# Reshaping a minibinder against CheC

The starting design is a 66-residue minibinder that lays its first and third helices against CheC, an inhibitor of MCP methylation from Clostridia. All structures and binding effects described here are computed, not measured.

Target sequence: MEDGVQTDLTELSDIQLDALKEIANIGAGNAATAFSQMLDRRIDMSVPKVDIMPLNEIPEILGGPESLIAGILVEVMGEIPGKILFALDEASAKRMTALLVDRRLNNVEEQTEEIQESTLKEMGNILTNSYLNALSRMTNLSSVPSVPGLAQDMAGAILEVAFLQVGYIGDYALVVETEFWDGKDKISGNFFFIPTPESLNKILSKLGVGQI

Starting binder sequence: MKRIYLEQVDILFEKIDELEENHPDFAEYIKDELKYVKKLIEKGELEEAQELLFDLYEEWWEAKKQ

Here is the predicted structure of the unmutated complex.
């Protein structure tokens, strides 16, 4: 049995998992600061829960393939190409939009699809850049995300779009459970990074000094 | 909020030496464009900055494959 040639996700080391959790903590802290500045109020984030899972398990995390979600879609290029999906249920998407609308003193105006779209895309930018910066600092692997796209549909349909733009690009997702609150209302979502298999191997190699 | 975007540009600046070894004139072009991206970020033109950065890195990545 050849040691150190390939790392399967079922064999993820404690060192690699701890490094992913540290990346998520750093990214979440930076994102919370950016959200607080954007909303001009204190935004708290819970300690992120980090996992790695097969792609076929994502629909259950999202409440099933028929669950209605808002998906923010991002392409990642560079040394670790892949796809990002940030998924919110409809209630969390509305709450996030309401927070921004209240800050603009547009509370006499209704939320529009245009306002919700721009709000969710900005949220996606903050999360994406915060997490990717932390990952880049820890691994010394650079990347640049695209401008986000937004889709609002059933989870199964959004997952199909996320993979079909370039076909299947990997078998596993890095998942960060994301929770924010402003002291009263909670906004929850899941951040998925679906790297190519080559990208995943690069990341895990950089994080797992003693296992390969 | 600007700090997150500026950090992304700084990470790319730190990697430019790899490009300079094989493509010095192109590396100078990239450096100048990265400085412009930072100016856009500092002026609050975040969407324009992000679009330019993505297009620029696409050019960079294609050159690095050479």
């Amino acid at each position: 049995m050849e040691d150190g040639v390939q790392t399967d996700l079922t064999e993820l080391s404690d060192i690699q998992l701890d490094a992913l959790k540290e990346i998520a903590n750093i990214g979440a802290g930076n994102a919370a600061t950016a959200f607080s500045q954007m909303l001009d109020r204190r935004i708290d984030m819970s300690v992120p829960k980090v996992d790695i899972m097969p792609l076929n398990e994502i629909p259950e995390i999202l409440g099933g393939p028929e669950s209605l979600i808002a998906g923010i879609l991002v392409e990642v290029m560079g040394e670790i190409p892949g796809k990002i999906l940030f998924a919110l249920d409809e209630a969390s998407a509305k709450r996030m939009t309401a927070l921004l609308v209240d800050r603009r003193l547009n509370n006499v105006e209704e939320q529009t699809e245009e306002i919700q779209e721009s709000t969710l895309k900005e949220m996606g930018n903050i999360l994406t850049n915060s997490y990717l910066n932390a990952l880049s600092r820890m691994t010394n692997l650079s990347s640049v995300p695209s401008v986000p796209g937004l889709a609002q549909d059933m989870a199964g349909a959004i997952l199909e779009v996320a993979f079909l733009q370039v076909g299947y690009i990997g078998d596993y997702a890095l998942v960060v459970e994301t929770e924010f609150w402003d002291g009263k209302d909670k906004i929850s979502g899941n951040f998925f990074f679906i790297p190519t298999p080559e990208s995943l191997n690069k990341i895990l190699s950089k994080l797992g000094v003693g296992q390969i | 909020m600007k700090r997150i975007y500026l950090e992304q540009v700084d990470i790319l600046f730190e990697k430019i030496d790899e490009l300079e070894e094989n493509h010095p004139d192109f590396a100078e072009y990239i450096k100048d464009e990265l400085k412009y991206v930072k100016k856009l970020i500092e002026k609050g033109e975040l969407e324009e900055a992000q679009e330019l950065l993505f297009d620029l890195y696409e050019e960079w990545w294609e050159a690095k494959k050479q």

Binder helix 1 runs along the target helix carrying N129, N133 and R137. Binder helix 3 covers the neighboring strands, where its F54 and Y57 rest against target M77 and V144. Each step makes one or two swaps in the template, meaning the best design so far.

## Across the two contact helices

Q: Step 1. Is binding lost with Q50L?

A: Yes, predicted binding declines sharply. In helix 3, binder Q50 hydrogen bonds to target N125 and leans on V147. Leucine is similar in size but cannot make that bond, which may be why the variant finds no reliable placement on the target.

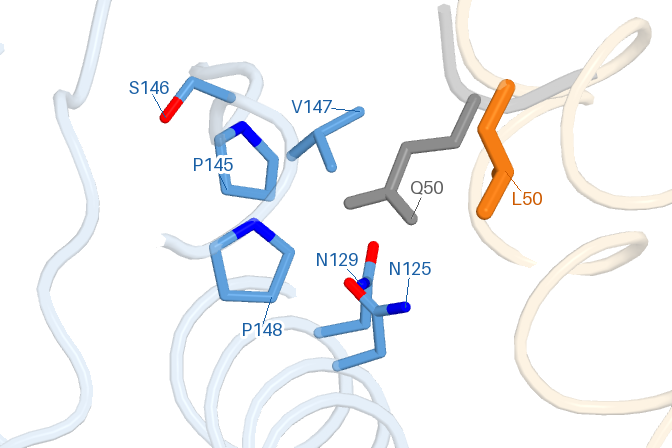
Q50L near target N125 and V147, with the old side chain in gray, the new one in orange and target residues in blue. Dashes in these pictures mark polar contacts in a single prediction; only those that persist from model to model count as bonds in the text.

Q: Step 2. Rank Q8W against the template: which binds more strongly?

A: Neither; they look equivalent in the prediction, so the template stays. Binder Q8, in helix 1, hydrogen bonds to target N129. Tryptophan keeps that bond and adds packing against target L132, N133, S136 and V144. Meanwhile, binder M1 lets go of target A34, Q37 and M38, perhaps offsetting the gain.

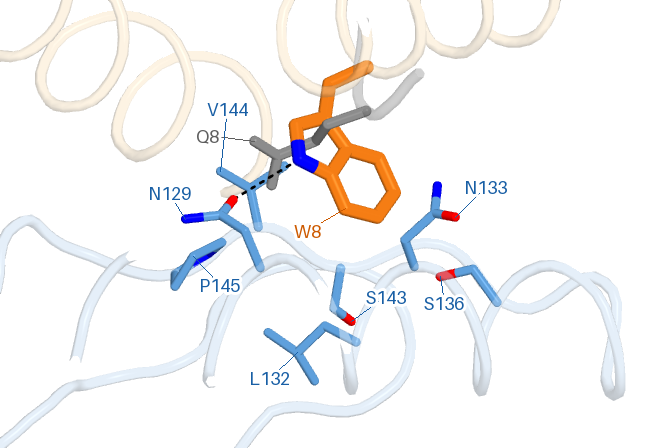
Q8W among target N129, L132, N133, S136 and V144.

Q: Step 3. Say we put W61M into the binder. Gain, loss, or no real change?

A: A predicted gain, and W61M joins the template. In helix 3, binder W61 lies against the target loop at G78 and E79. Methionine touches only G78, but binder Y57 gains a hydrogen bond to the backbone of target S142 and contact with S143. A slimmer, flexible side chain may let the helix settle against the strand.

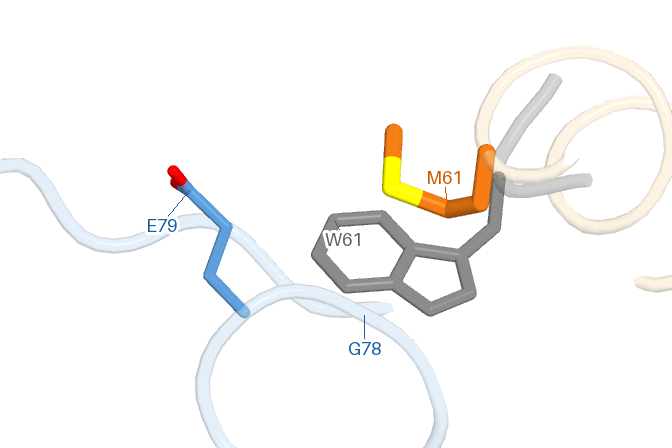
W61M beside target G78 and E79.

Q: Step 4. Any binding benefit from Q8F with E47M?

A: None; the pair is a major predicted liability. In the template, binder Q8 bonds to target N129, and binder E47 in helix 3 touches target V147. The variant has no trustworthy bound structure. Phenylalanine lacks glutamine's hydrogen-bonding groups, but either swap could be responsible.

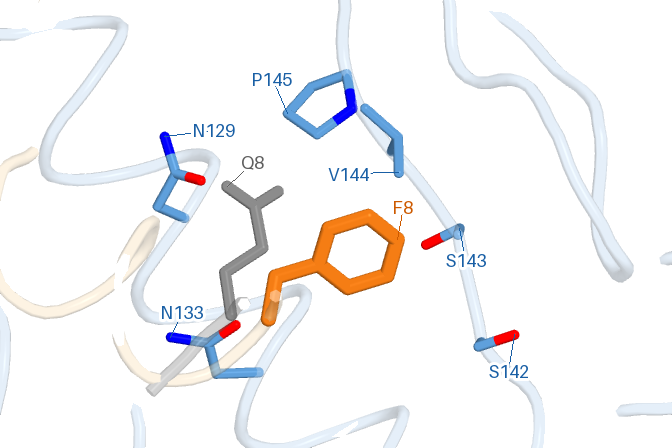
Q8F, with the variant laid onto the earlier design's pose, near target N129, N133 and V144.

## Helix 1 and the target helix

Q: Step 5. Is binding lost with Q8L?

A: Yes, modelled binding falls steeply. Binder Q8's hydrogen bond to target N129 disappears, and leucine only grazes target N129, N133, S143 and P145. New contacts elsewhere do not compensate. Tryptophan kept the bond and was tolerated, which suggests that hydrogen bonding matters more than size here.

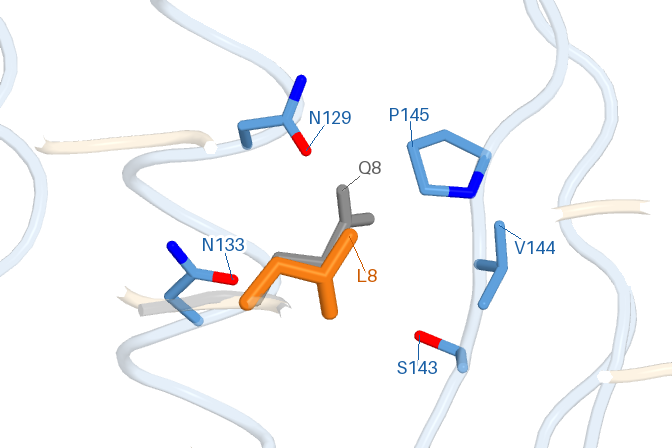
Q8L near target N129, N133, S143 and P145.

Q: Step 6. Rank R3E plus I11L against the template: which binds more strongly?

A: The variant is predicted to be stronger, and both swaps carry forward. Binder R3 has no consistent partner, and E3 merely brushes target Q37. Binder I11 sits against target N133, S136 and R137, while leucine retains N133 and R137. These contacts do not explain the gain, and the charge reversal cannot be separated from the change in shape.

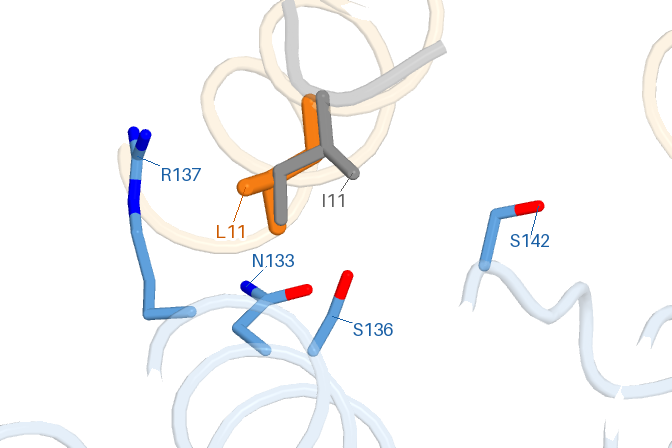
I11L beside target N133, S136 and R137.

Q: Step 7. Say we introduce Y5N and Q8T. Gain, loss, or no real change?

A: A large predicted loss. Binder Y5 hydrogen bonds to target E122 and lies across N125 and N129, while binder Q8 also bonds to target N129. The variant yields no convincing docked arrangement. Both replacements are polar but shorter, so one or both may fail to reach a partner.

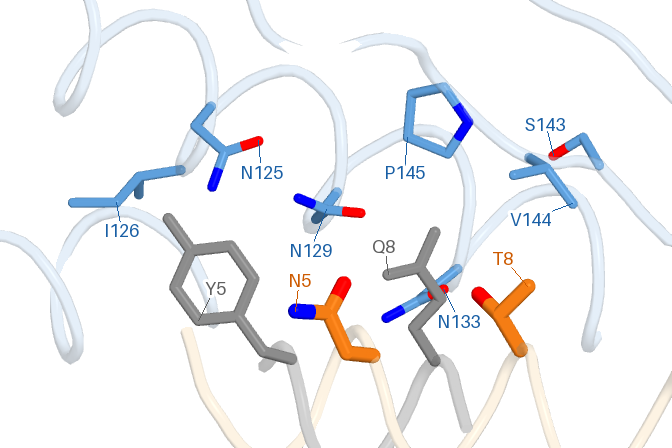
Y5N and Q8T near target N125, N129 and N133.

## The edges of the interface

Q: Step 8. Any binding benefit from Y5L with M61Y?

A: None; computed binding is much weaker. At binder position 5, leucine gives up tyrosine's bond to target E122 and scarcely reaches N129. At binder position 61, tyrosine keeps methionine's contact with target G78, adds E79 and hydrogen bonds to K202. The lost contacts make Y5L a suspect, though neither swap is tested alone.

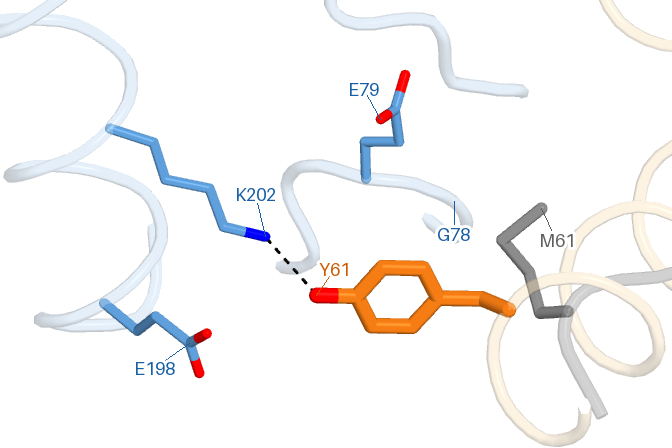
M61Y with target G78, E79 and K202.

Q: Step 9. Is binding lost with M61L?

A: Yes, predicted binding drops a long way. Both side chains touch target G78, so the contacts offer no clear explanation. Since methionine also outperforms tryptophan, its unbranched chain may simply fit this loop better.

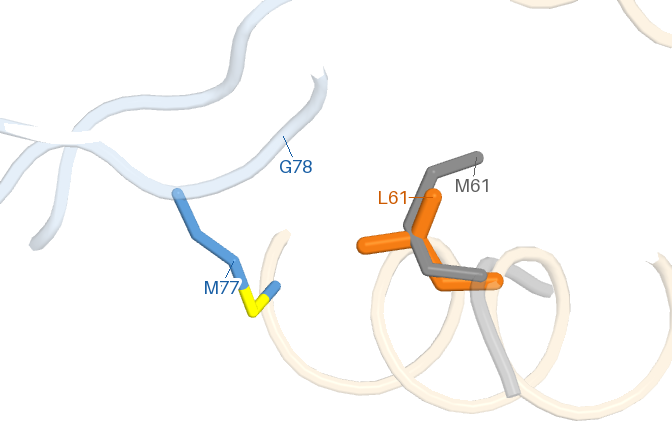
M61L next to target M77 and G78.

Q: Step 10. Rank Q50K against the template: which binds more strongly?

A: The template does, by prediction. Binder Q50 hydrogen bonds to target N125, whereas lysine only rests against it. Binder E18 also ends up near target E79, pairing two negative charges. Together with Q50L, this suggests that the site prefers a neutral amide, which can both donate and accept hydrogen bonds.

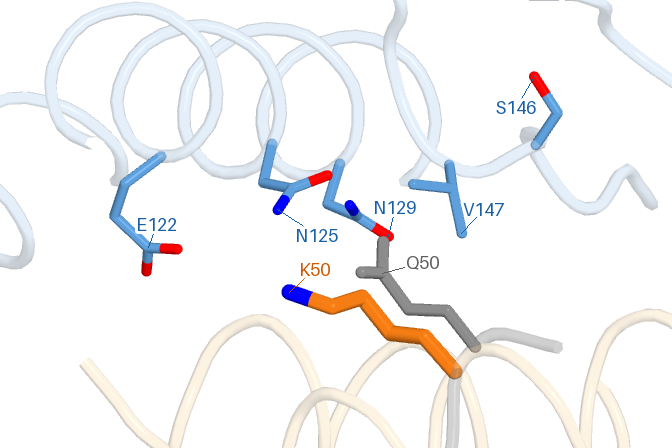
Q50K near target N125, S146 and V147.

## Helix 1 between target helix and strand

Q: Step 11. Say we build in L11Y. Gain, loss, or no real change?

A: A heavy predicted loss. Binder L11 nestles against target N133 and R137, but with tyrosine no dependable complex emerges. The ring may be too bulky for the way helix 1 sits in this template.

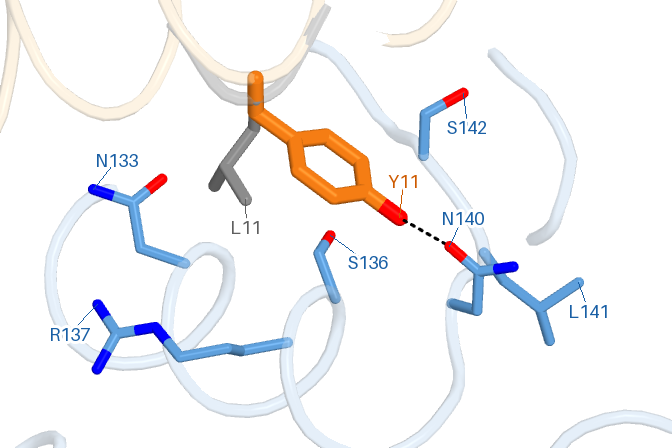
L11Y near target N133, S136 and R137.

Q: Step 12. Any binding benefit from I4F?

A: Yes, a predicted benefit, and I4F enters the template. Binder I4 touches target I126 and makes a backbone hydrogen bond to N133. Phenylalanine instead packs against target N129, L132, N133 and P145, so its broad ring spans helix and strand, a plausible source of the gain.

Its neighbors adjust too. Binder Y5, E7 and Q8 gain hydrogen bonds to target N129, N133 and S142, respectively. Binder Y5 releases target E122, and binder M1 leaves target Q37 and M38.

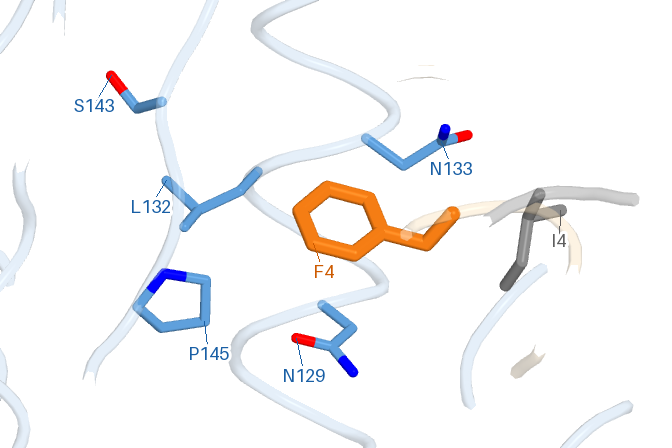
I4F, with the old binder laid onto the new pose, among target N129, L132, N133 and P145.

Q: Step 13. Is binding lost with L11Y on this new template?

A: Yes, predicted binding declines, though less drastically than in step 11. Binder L11 now rests on target S142. Tyrosine keeps that contact and hydrogen bonds to target E79, but binder K15 loses its salt bridge to E79 and its bond to the backbone of target N140. The new bond seems to cost more than it brings.

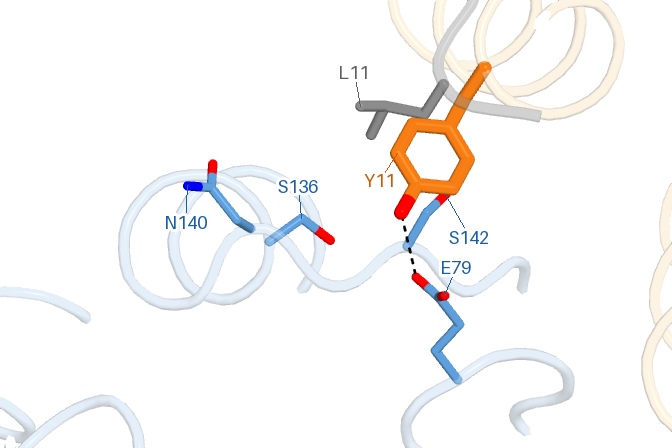
L11Y beside target E79, N140 and S142.

Q: Step 14. Rank L11F plus L19M against the template: which binds more strongly?

A: The template, by a wide computed margin. Binder F11 adds target E79 to leucine's contact with S142, while binder position 19 has no steady partner before or after. Binder Y5, E7 and Q8 all lose the hydrogen bonds gained in step 12. A ring at position 11 may displace helix 1, although L19M could contribute.

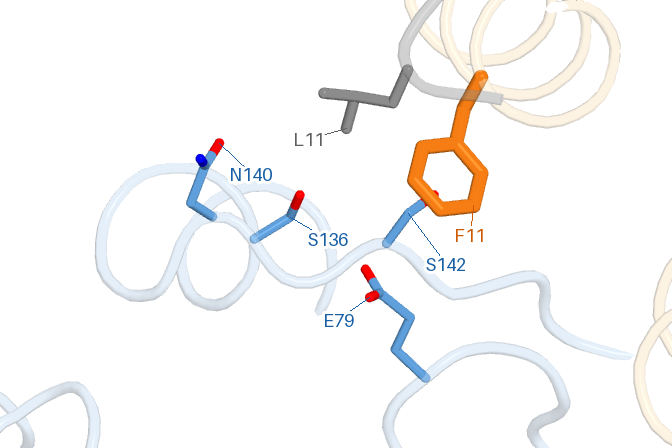
L11F near target E79, S136 and S142.

Q: Step 15. Say we make Q8F by itself. Gain, loss, or no real change?

A: A large predicted loss. Binder Q8 now hydrogen bonds to target S142 and touches V144. With phenylalanine, the binder cannot be placed with confidence. Its partner has changed, but position 8 still appears to need a hydrogen bond.

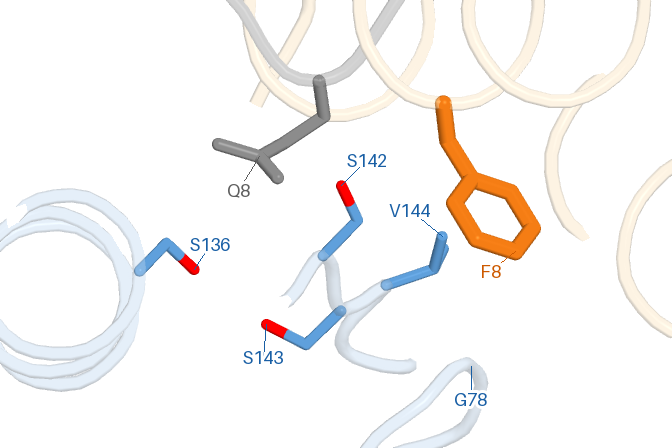
Q8F near target S142, S143 and V144.

## The whole interface

The best design comes from step 12. It carries R3E, I4F, I11L and W61M, has a confidently modelled interface, and is predicted to bind far better than the start.

Final binder sequence: MKEFYLEQVDLLFEKIDELEENHPDFAEYIKDELKYVKKLIEKGELEEAQELLFDLYEEWMEAKKQ

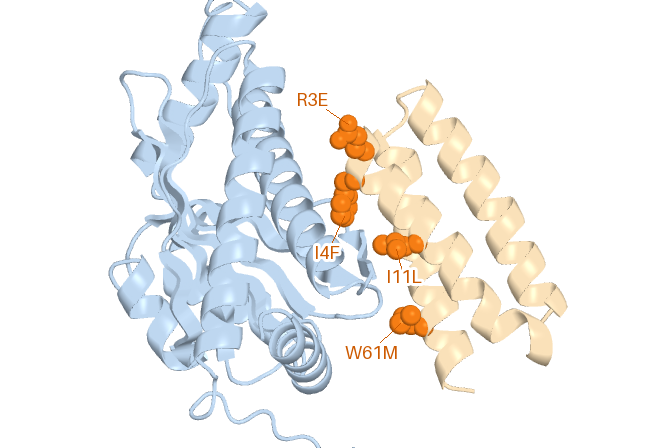
The final complex, with the target in pale blue, the binder in pale orange and side chains that differ from the start as orange spheres.

So what does CheC want? On binder helix 1, the predictions favor an aromatic ring at position 4, reaching target L132 and P145, and hydrogen-bonding side chains at positions 5 and 8. Leucine is preferred to a ring at position 11. Binder E7 and K15, never swapped, form salt bridges with target R137 and E79.

On binder helix 3, the predictions favor glutamine at position 50, which ends up bonding to the backbone of target P145 and S146, and flexible methionine at position 61. Binder F54 and Y57, also never swapped, supply aromatic packing over target M77 and V144.

The predictions argue against purely hydrophobic side chains at binder positions 8 and 50, lysine at 50, leucine at 61, and shortening 5 and 8 together. They also discourage adding a contact at the expense of neighboring hydrogen bonds and salt bridges.